Editing an antibody Fv against an MqsA family antitoxin

The target is a type II toxin-antitoxin system MqsA family antitoxin from Gammaproteobacteria.

Target sequence: MGNFNGKSCPFCGEGVMNRENRDTEYHYKGHTLLIQQPGIHCSCCEEAILEPDDVKFNRIDIQAFRARVDGIIEPKKIRSIRKALGLNQKDAGELFGGGHNAFSRYERGELAPPKALSMLLDLLDSHKEIRKEILK

Starting Fv, numbered sequentially along each chain: VH: EVQLVESGGSVVQPGRALRLSCAASGITIDDETMYWVRQAPGKGLEWLGYIYRGSSSTYYADSVKGRFTISRDNSKNTLYLQMNSLRIEDTAVYYCAKRYDDNPFGAGAFGVWGQGTTVTVSS VL: QSVLTQPRSVSGSPGQSVTISCTGTSSNIGGYDFVSWYQQHPGKAPKFMIYDVSERASGVPDRFSGSKSGNTASLIISGLQAEDEADYYCSSIDVNTLRVFGGGTQLTVL

In silico complex, binder last:
Amino acid sequence: MGNFNGKSCPFCGEGVMNRENRDTEYHYKGHTLLIQQPGIHCSCCEEAILEPDDVKFNRIDIQAFRARVDGIIEPKKIRSIRKALGLNQKDAGELFGGGHNAFSRYERGELAPPKALSMLLDLLDSHKEIRKEILK
Amino acid sequence: EVQLVESGGSVVQPGRALRLSCAASGITIDDETMYWVRQAPGKGLEWLGYIYRGSSSTYYADSVKGRFTISRDNSKNTLYLQMNSLRIEDTAVYYCAKRYDDNPFGAGAFGVWGQGTTVTVSS
Amino acid sequence: QSVLTQPRSVSGSPGQSVTISCTGTSSNIGGYDFVSWYQQHPGKAPKFMIYDVSERASGVPDRFSGSKSGNTASLIISGLQAEDEADYYCSSIDVNTLRVFGGGTQLTVL
Repeated sequence: MGNFNGKSCPFCGEGVMNRENRDTEYHYKGHTLLIQQPGIHCSCCEEAILEPDDVKFNRIDIQAFRARVDGIIEPKKIRSIRKALGLNQKDAGELFGGGHNAFSRYERGELAPPKALSMLLDLLDSHKEIRKEILK
Repeated sequence: EVQLVESGGSVVQPGRALRLSCAASGITIDDETMYWVRQAPGKGLEWLGYIYRGSSSTYYADSVKGRFTISRDNSKNTLYLQMNSLRIEDTAVYYCAKRYDDNPFGAGAFGVWGQGTTVTVSS
Repeated sequence: QSVLTQPRSVSGSPGQSVTISCTGTSSNIGGYDFVSWYQQHPGKAPKFMIYDVSERASGVPDRFSGSKSGNTASLIISGLQAEDEADYYCSSIDVNTLRVFGGGTQLTVL
């Protein structure tokens, strides 16, 4: 039998498991993000079973949220600062380290940048006068 | 800091009953889904079932269904495993564990384990 | 016999990498990304290492990593150290039994 959909809830014993999108709280280090979570959800309790595509659905938003909580620059801000410096992703990797694919991964939320790089990018965003120094 | 301490393991004869306890600290046990797992000497881990957070709902593996009962006492912050009609093959170290609940994405992992209590069923 | 098949033993030398496999079906490992891994030293309780296929539990060194392909999950241990000598168990959600453990793999560090 191939899945949990349509079965009695194995967790609470009172509901039926159904494929739906549901408002769900994602918790990280005492912080909460409200997300729309596709999955096989219980009709009576908060439990769900997620298939691989359900897990992927919120990947970008969750990674950005974790970065904000950890004090790591978020993917959209990385992209914005890189563009403000006039760099493509390859050249940013050469300049800041991490290699030619690093900034592509940072900006897709697949890899968190090192804390030191995150702080440097924040400084370059806040202090436009030093951007020329780093680009030479 | 979450800690789980099992107790009540002993040597008993087949057909007898035994109740194991799992005292919790650092959590409120009613807020958590709790598991029992056992390990026979020289063997692997066997999941026995759970009691669902905030309820009396339980689930049991086929090997123990009808003989074992999971419960908790919220006033003592303690999980129990009532084992009836014990058999020689129930000889094992018994662990309690707390489900890892880092959002619905962590479904089912065994996050925090006790150190175990030993049950020996022998004539 | 466990539903999830692990090799009985694997070995490696200090500093090398080893892979411990865990093979199931579409009803568990193949269909869901809820694979977890546990380390157990002799006489000790299991220790939570990896969840959701590839996420490290708090305090677990990054030389431990997890992946899966099809019906097989893998625990990869790089830079082997003597203290890595232990038994390793995979676990998965399963449509029929709700939860299942693999049979365990004894890792020897030579």

All structures and affinity changes here are computed predictions, not measurements.

Round 1 makes VL D33N in CDR-L1, where the aspartate rests against target P52. Predicted affinity is about the same, and the starting Fv remains the working design. Asparagine also rests on P52, suggesting that this contact does not need a charge.

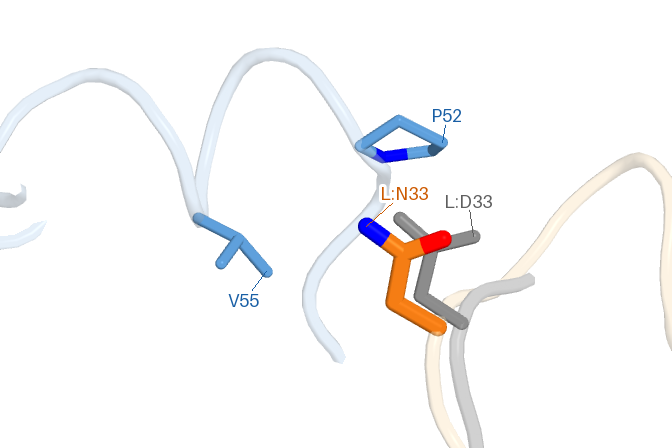
VL D33N beside target P52 and V55, with the old side chain gray, the new one orange and target residues blue. Here and below, any dashes link polar atoms that lie close in one sampled model; a bond that most other predictions lack is treated as absent in the text.

Round 2 tries VL Y32D next door, replacing a tyrosine that lies against target F4 and I49. Predicted affinity is far lower. The variant has no reliable placement on the target; a small, charged group is probably a poor substitute for a ring covering two hydrophobic side chains.

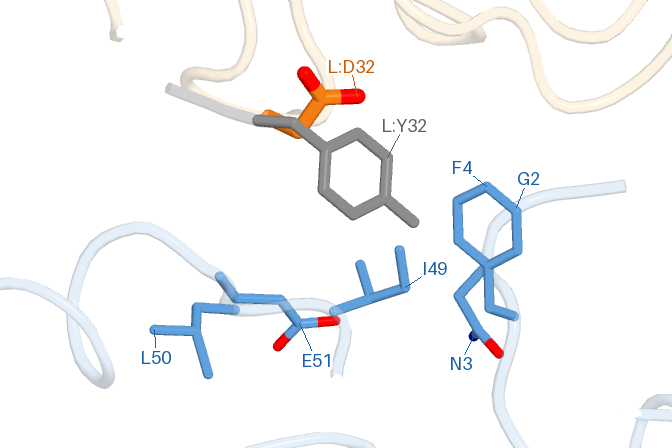
VL Y32D superimposed on the earlier pose, near target F4, I49 and E51.

In round 3, VH R99Y replaces a CDR-H3 arginine that forms a salt bridge with target E47. The result is lower predicted affinity. Tyrosine finds no lasting partner, and VH S57 and N103 lose their packing against target C12 and Y26 respectively, although VL V95 gains contact with target K7. Losing the charge pair is the likely cost.

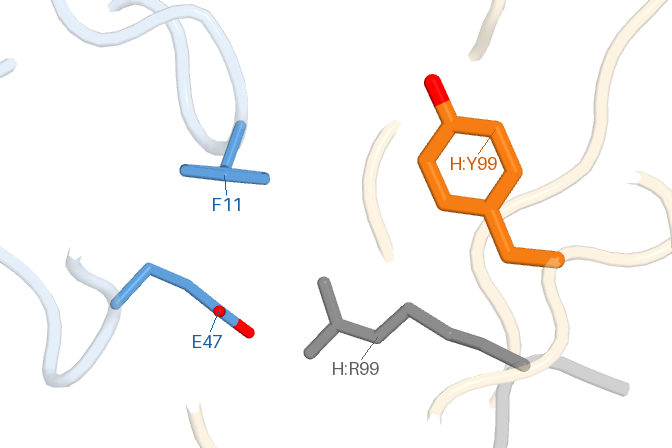
VH R99Y with target F11 and E47.

Round 4 combines VH Y52R with VL D33Q/L98Y. VH Y52, in CDR-H2, contacts target F11, C12 and E47 and hydrogen bonds to E47; VL D33 and L98 touch target P52 and P10 respectively. Predicted affinity comes out far lower, with no dependable pose. Arginine might seem a match for E47, but it may not replace the ring's packing. The three edits cannot be judged separately.

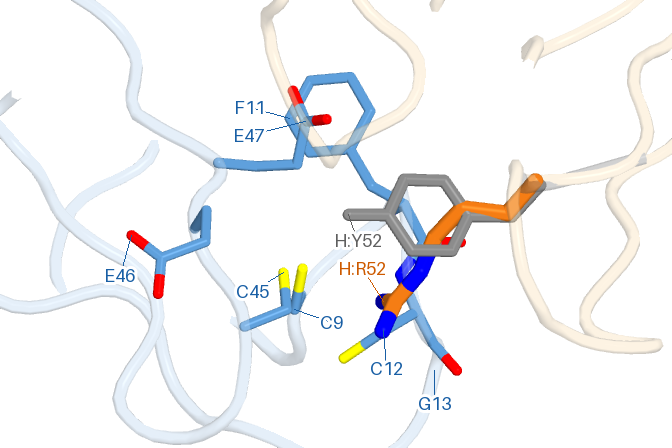
VH Y52R overlaid on the earlier pose, near target F11, C12 and E47.

Round 5 tests VL V95T in CDR-L3, where valine touches target N3 and F4. This leaves predicted affinity essentially unchanged, and the edit is not kept. Threonine holds both contacts and adds target G2, so a similarly branched but more polar side chain seems tolerated.

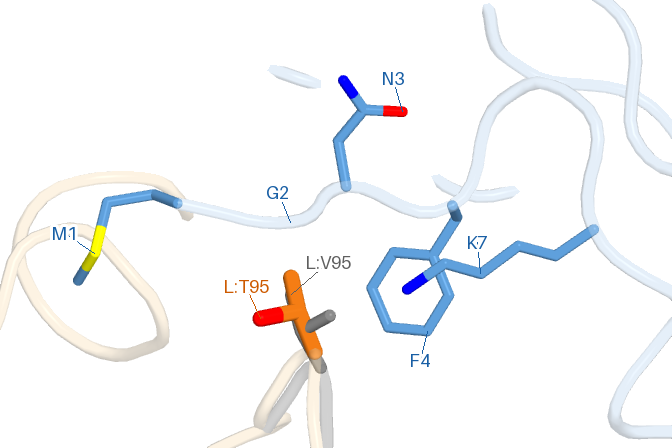
VL V95T beside target G2, N3 and F4.

Round 6 makes VH N103H in CDR-H3. The asparagine lies against target Y26 and hydrogen bonds to the backbone of target H27. Predicted affinity holds about level, and asparagine stays. Histidine makes no persistent contact, and VH S57 loses its bond to the target F11 backbone. The contacts do not explain why these losses cost so little.

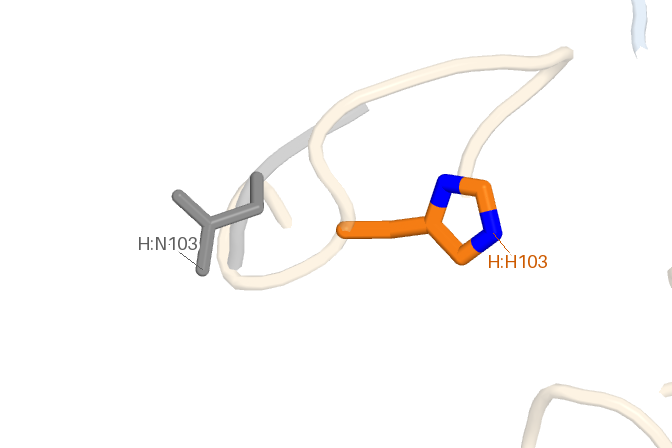
VH N103H with the old binder overlaid on the new pose and no target residue near enough to draw.

In round 7, VH R53I replaces a CDR-H2 arginine that also pairs with target E47. Predicted affinity is much lower, and the binding geometry becomes uncertain. Together with round 3, this suggests that the acidic loop around E47 favors positive partners.

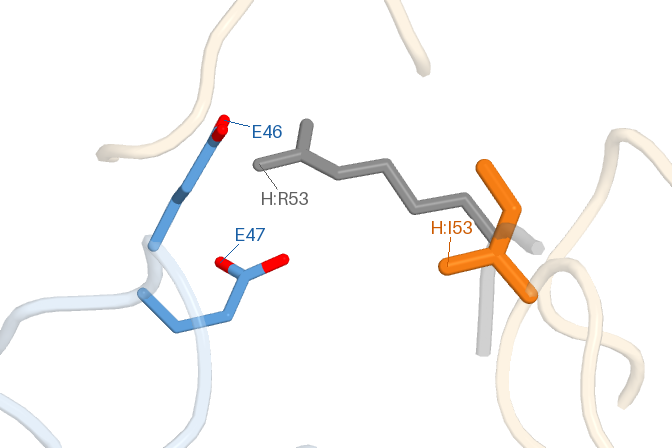
VH R53I near target E46 and E47.

Round 8 joins VH Y50D/Y52L to VL F34L. VH Y50 touches target F11 and hydrogen bonds to the backbone of P10 and F11, VH Y52 spans target F11, C12 and E47, and VL F34 rests on target L50. Far lower predicted affinity follows, without a trustworthy pose. Removing three aromatic rings probably strips away too much packing, though each edit's share is unknown.

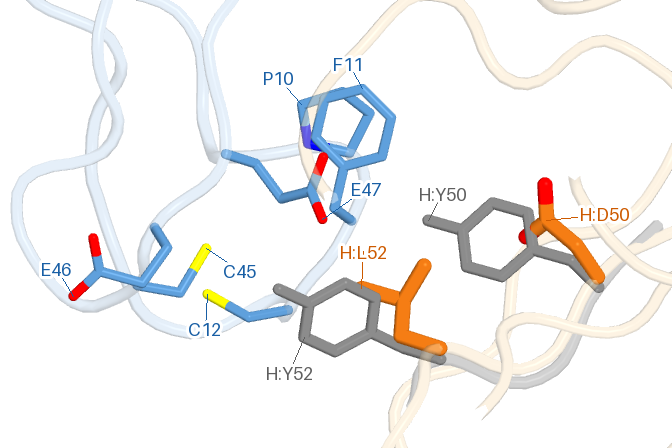
VH Y50D/Y52L superimposed on the earlier pose, with target P10, F11, C12 and E47.

Round 9 makes VH Y52F with VL F34L/D94G. This removes the hydroxyl bonded to target E47, the ring against target L50, and an aspartate that only grazes target F4. Again predicted affinity is far lower, and new contacts cannot be assigned reliably. The lost bond, the lost ring or added flexibility from glycine could each contribute.

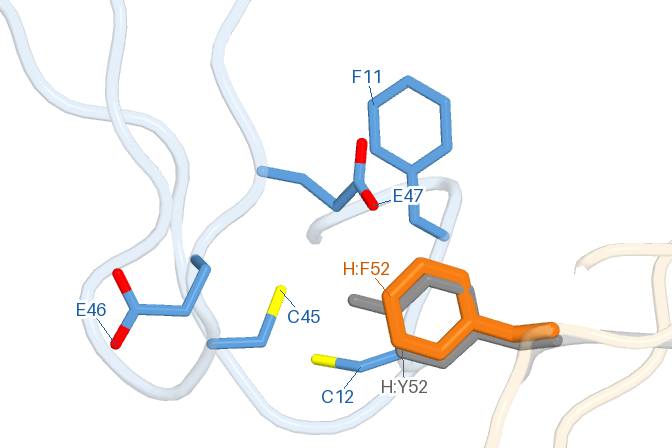
VH Y52F overlaid on the earlier pose, beside target F11, C12 and E47.

Round 10 tries VH Y52V with VL N96S/R99F. Alongside the tyrosine bonded to target E47, it changes two CDR-L3 residues that merely brush target M1 and F11 respectively. Predicted affinity is lower. Valine keeps target F11 and C12 but loses E47, the serine still brushes M1, and the phenylalanine has no stable contact. VH S57 also loses its bond to the target F11 backbone. The missing hydrogen bonds are a plausible cause, but the VL edits may matter too.

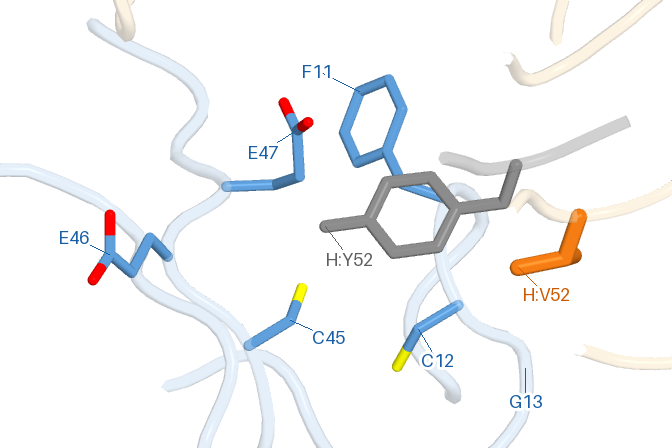
VH Y52V with target F11, C12 and E47.

Round 11 makes VL F34Y, at the CDR-L1 ring resting on target L50. Predicted affinity is higher, and this variant becomes the working design. Tyrosine keeps that packing, reaches target I49 and hydrogen bonds to the L50 backbone. The gain likely comes from adding a polar anchor while preserving the ring.

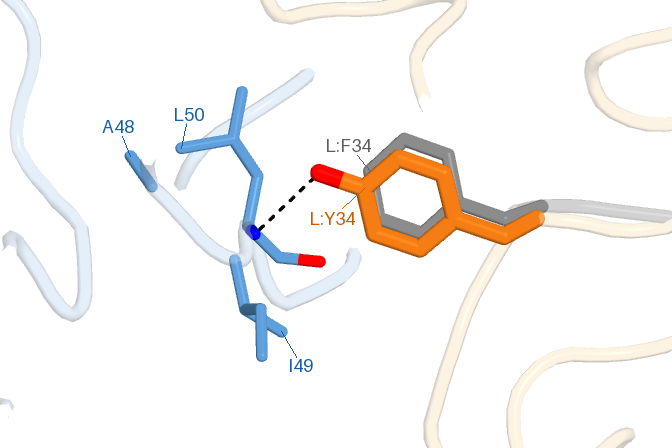
VL F34Y beside target A48, I49 and L50.

Round 12 adds VH Y50F/Y52M/N103L. The old residues hydrogen bond to the target at the P10 and F11 backbone, E47 and the H27 backbone respectively. Against the new working design, predicted affinity is far lower, with no well-defined pose. None of the replacements can make those bonds in the same way, which may explain the combined loss.

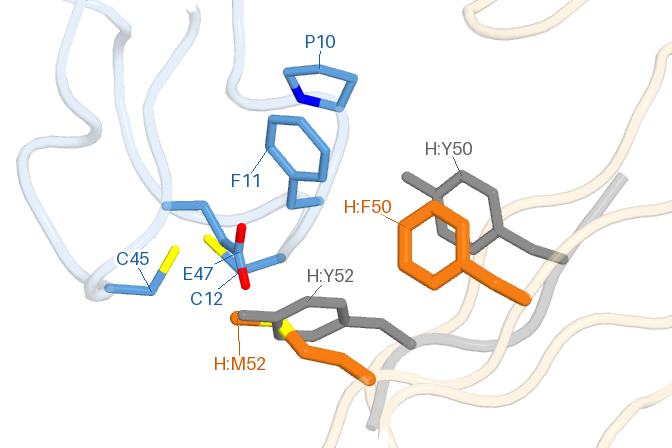
VH Y50F/Y52M near target P10, F11, C12 and E47.

Round 13 pairs VH Y50W/N103K with VL G31F. The two VH residues bond to the target backbone as just described, while the glycine lightly touches target E51 and P52. The variant has much lower predicted affinity and cannot be placed with confidence. Three larger side chains may crowd the interface or disrupt those bonds.

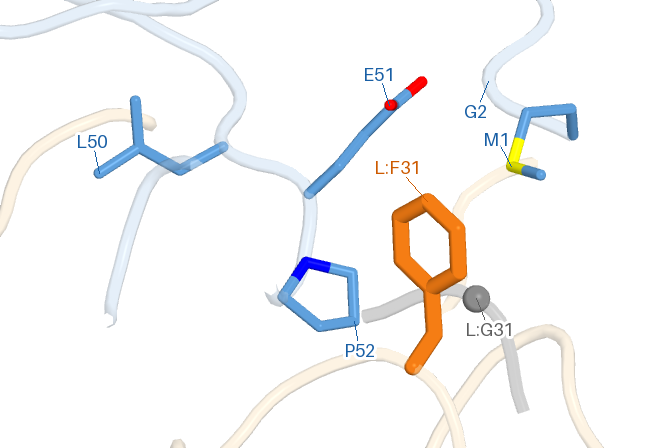
VL G31F near target L50, E51 and P52.

Round 14 combines VH A107P with VL D33N/I93L. The CDR-H3 alanine has no consistent contact, the aspartate now only skims target P52 and V55, and the isoleucine lies against target F4 and I49. Predicted affinity moves higher, and all three edits enter the working design. Proline meets target F11, asparagine rests on P52 and leucine keeps F4, while VL L93 and Y34 both lack the earlier I49 contact. Proline may add packing and stiffen its loop, and D33N alone was neutral in round 1, but no single edit can be credited.

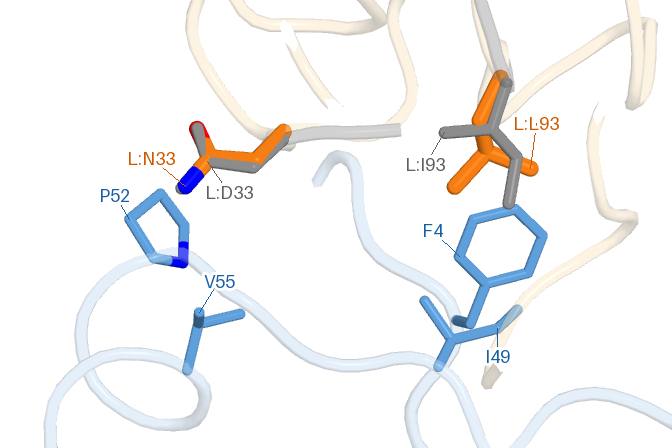
VL D33N/I93L with target F4, I49, P52 and V55.

Round 15 tests VL G31K, at the glycine bordering target E51 and P52. There is no appreciable change in predicted affinity, so glycine stays. Lysine forms a salt bridge with E51, and VL L93 picks up target I49. A charge pair at the rim may barely repay the cost of shedding water and ordering a long side chain.

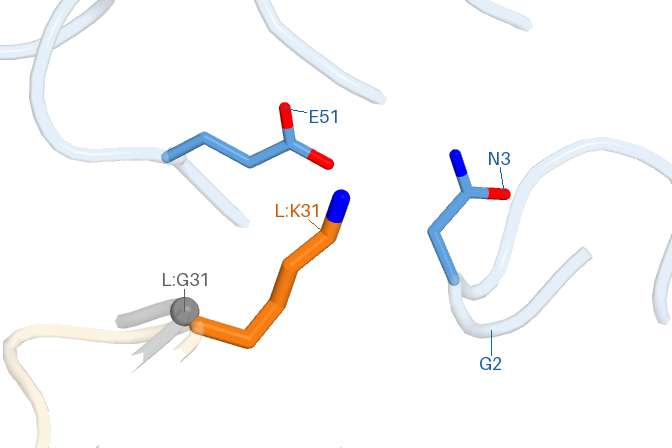
VL G31K beside target G2, N3 and E51.

The best design overall comes from round 14 and carries VH A107P with VL D33N/F34Y/I93L. Its predicted affinity is higher than that of the starting Fv, and its interface is modelled with moderate confidence.

Final sequence: VH: EVQLVESGGSVVQPGRALRLSCAASGITIDDETMYWVRQAPGKGLEWLGYIYRGSSSTYYADSVKGRFTISRDNSKNTLYLQMNSLRIEDTAVYYCAKRYDDNPFGPGAFGVWGQGTTVTVSS VL: QSVLTQPRSVSGSPGQSVTISCTGTSSNIGGYNYVSWYQQHPGKAPKFMIYDVSERASGVPDRFSGSKSGNTASLIISGLQAEDEADYYCSSLDVNTLRVFGGGTQLTVL

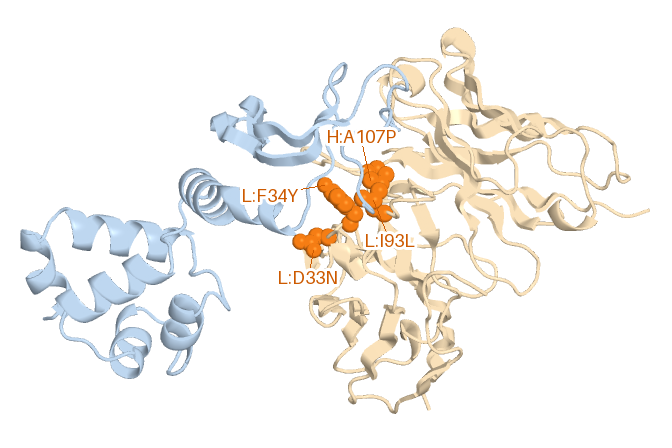
The final complex, with the target pale blue, the binder pale orange and side chains changed from the start as orange spheres.

Against this target, the predictions favor arginines at VH 53 and 99 facing the acidic loop at target E46 and E47. They favor tyrosines that combine packing with hydrogen bonding: VL Y34 at target L50 and VH Y52 across target F11, C12 and E47, with VH Y50 bonding to the neighboring target backbone, although both VH tyrosines were only changed alongside other edits. Target F4 and I49 appear to want the ring of VL Y32, and VH P107 with VL N33 and L93 is favored as a set.

VL 31, 33 and 95 and VH 103 tolerate the single edits tried without predicted gain. The predictions argue against removing the positive charges near target E47, putting an acid against target F4 and I49, or replacing several interface rings or hydrogen-bonding groups at once.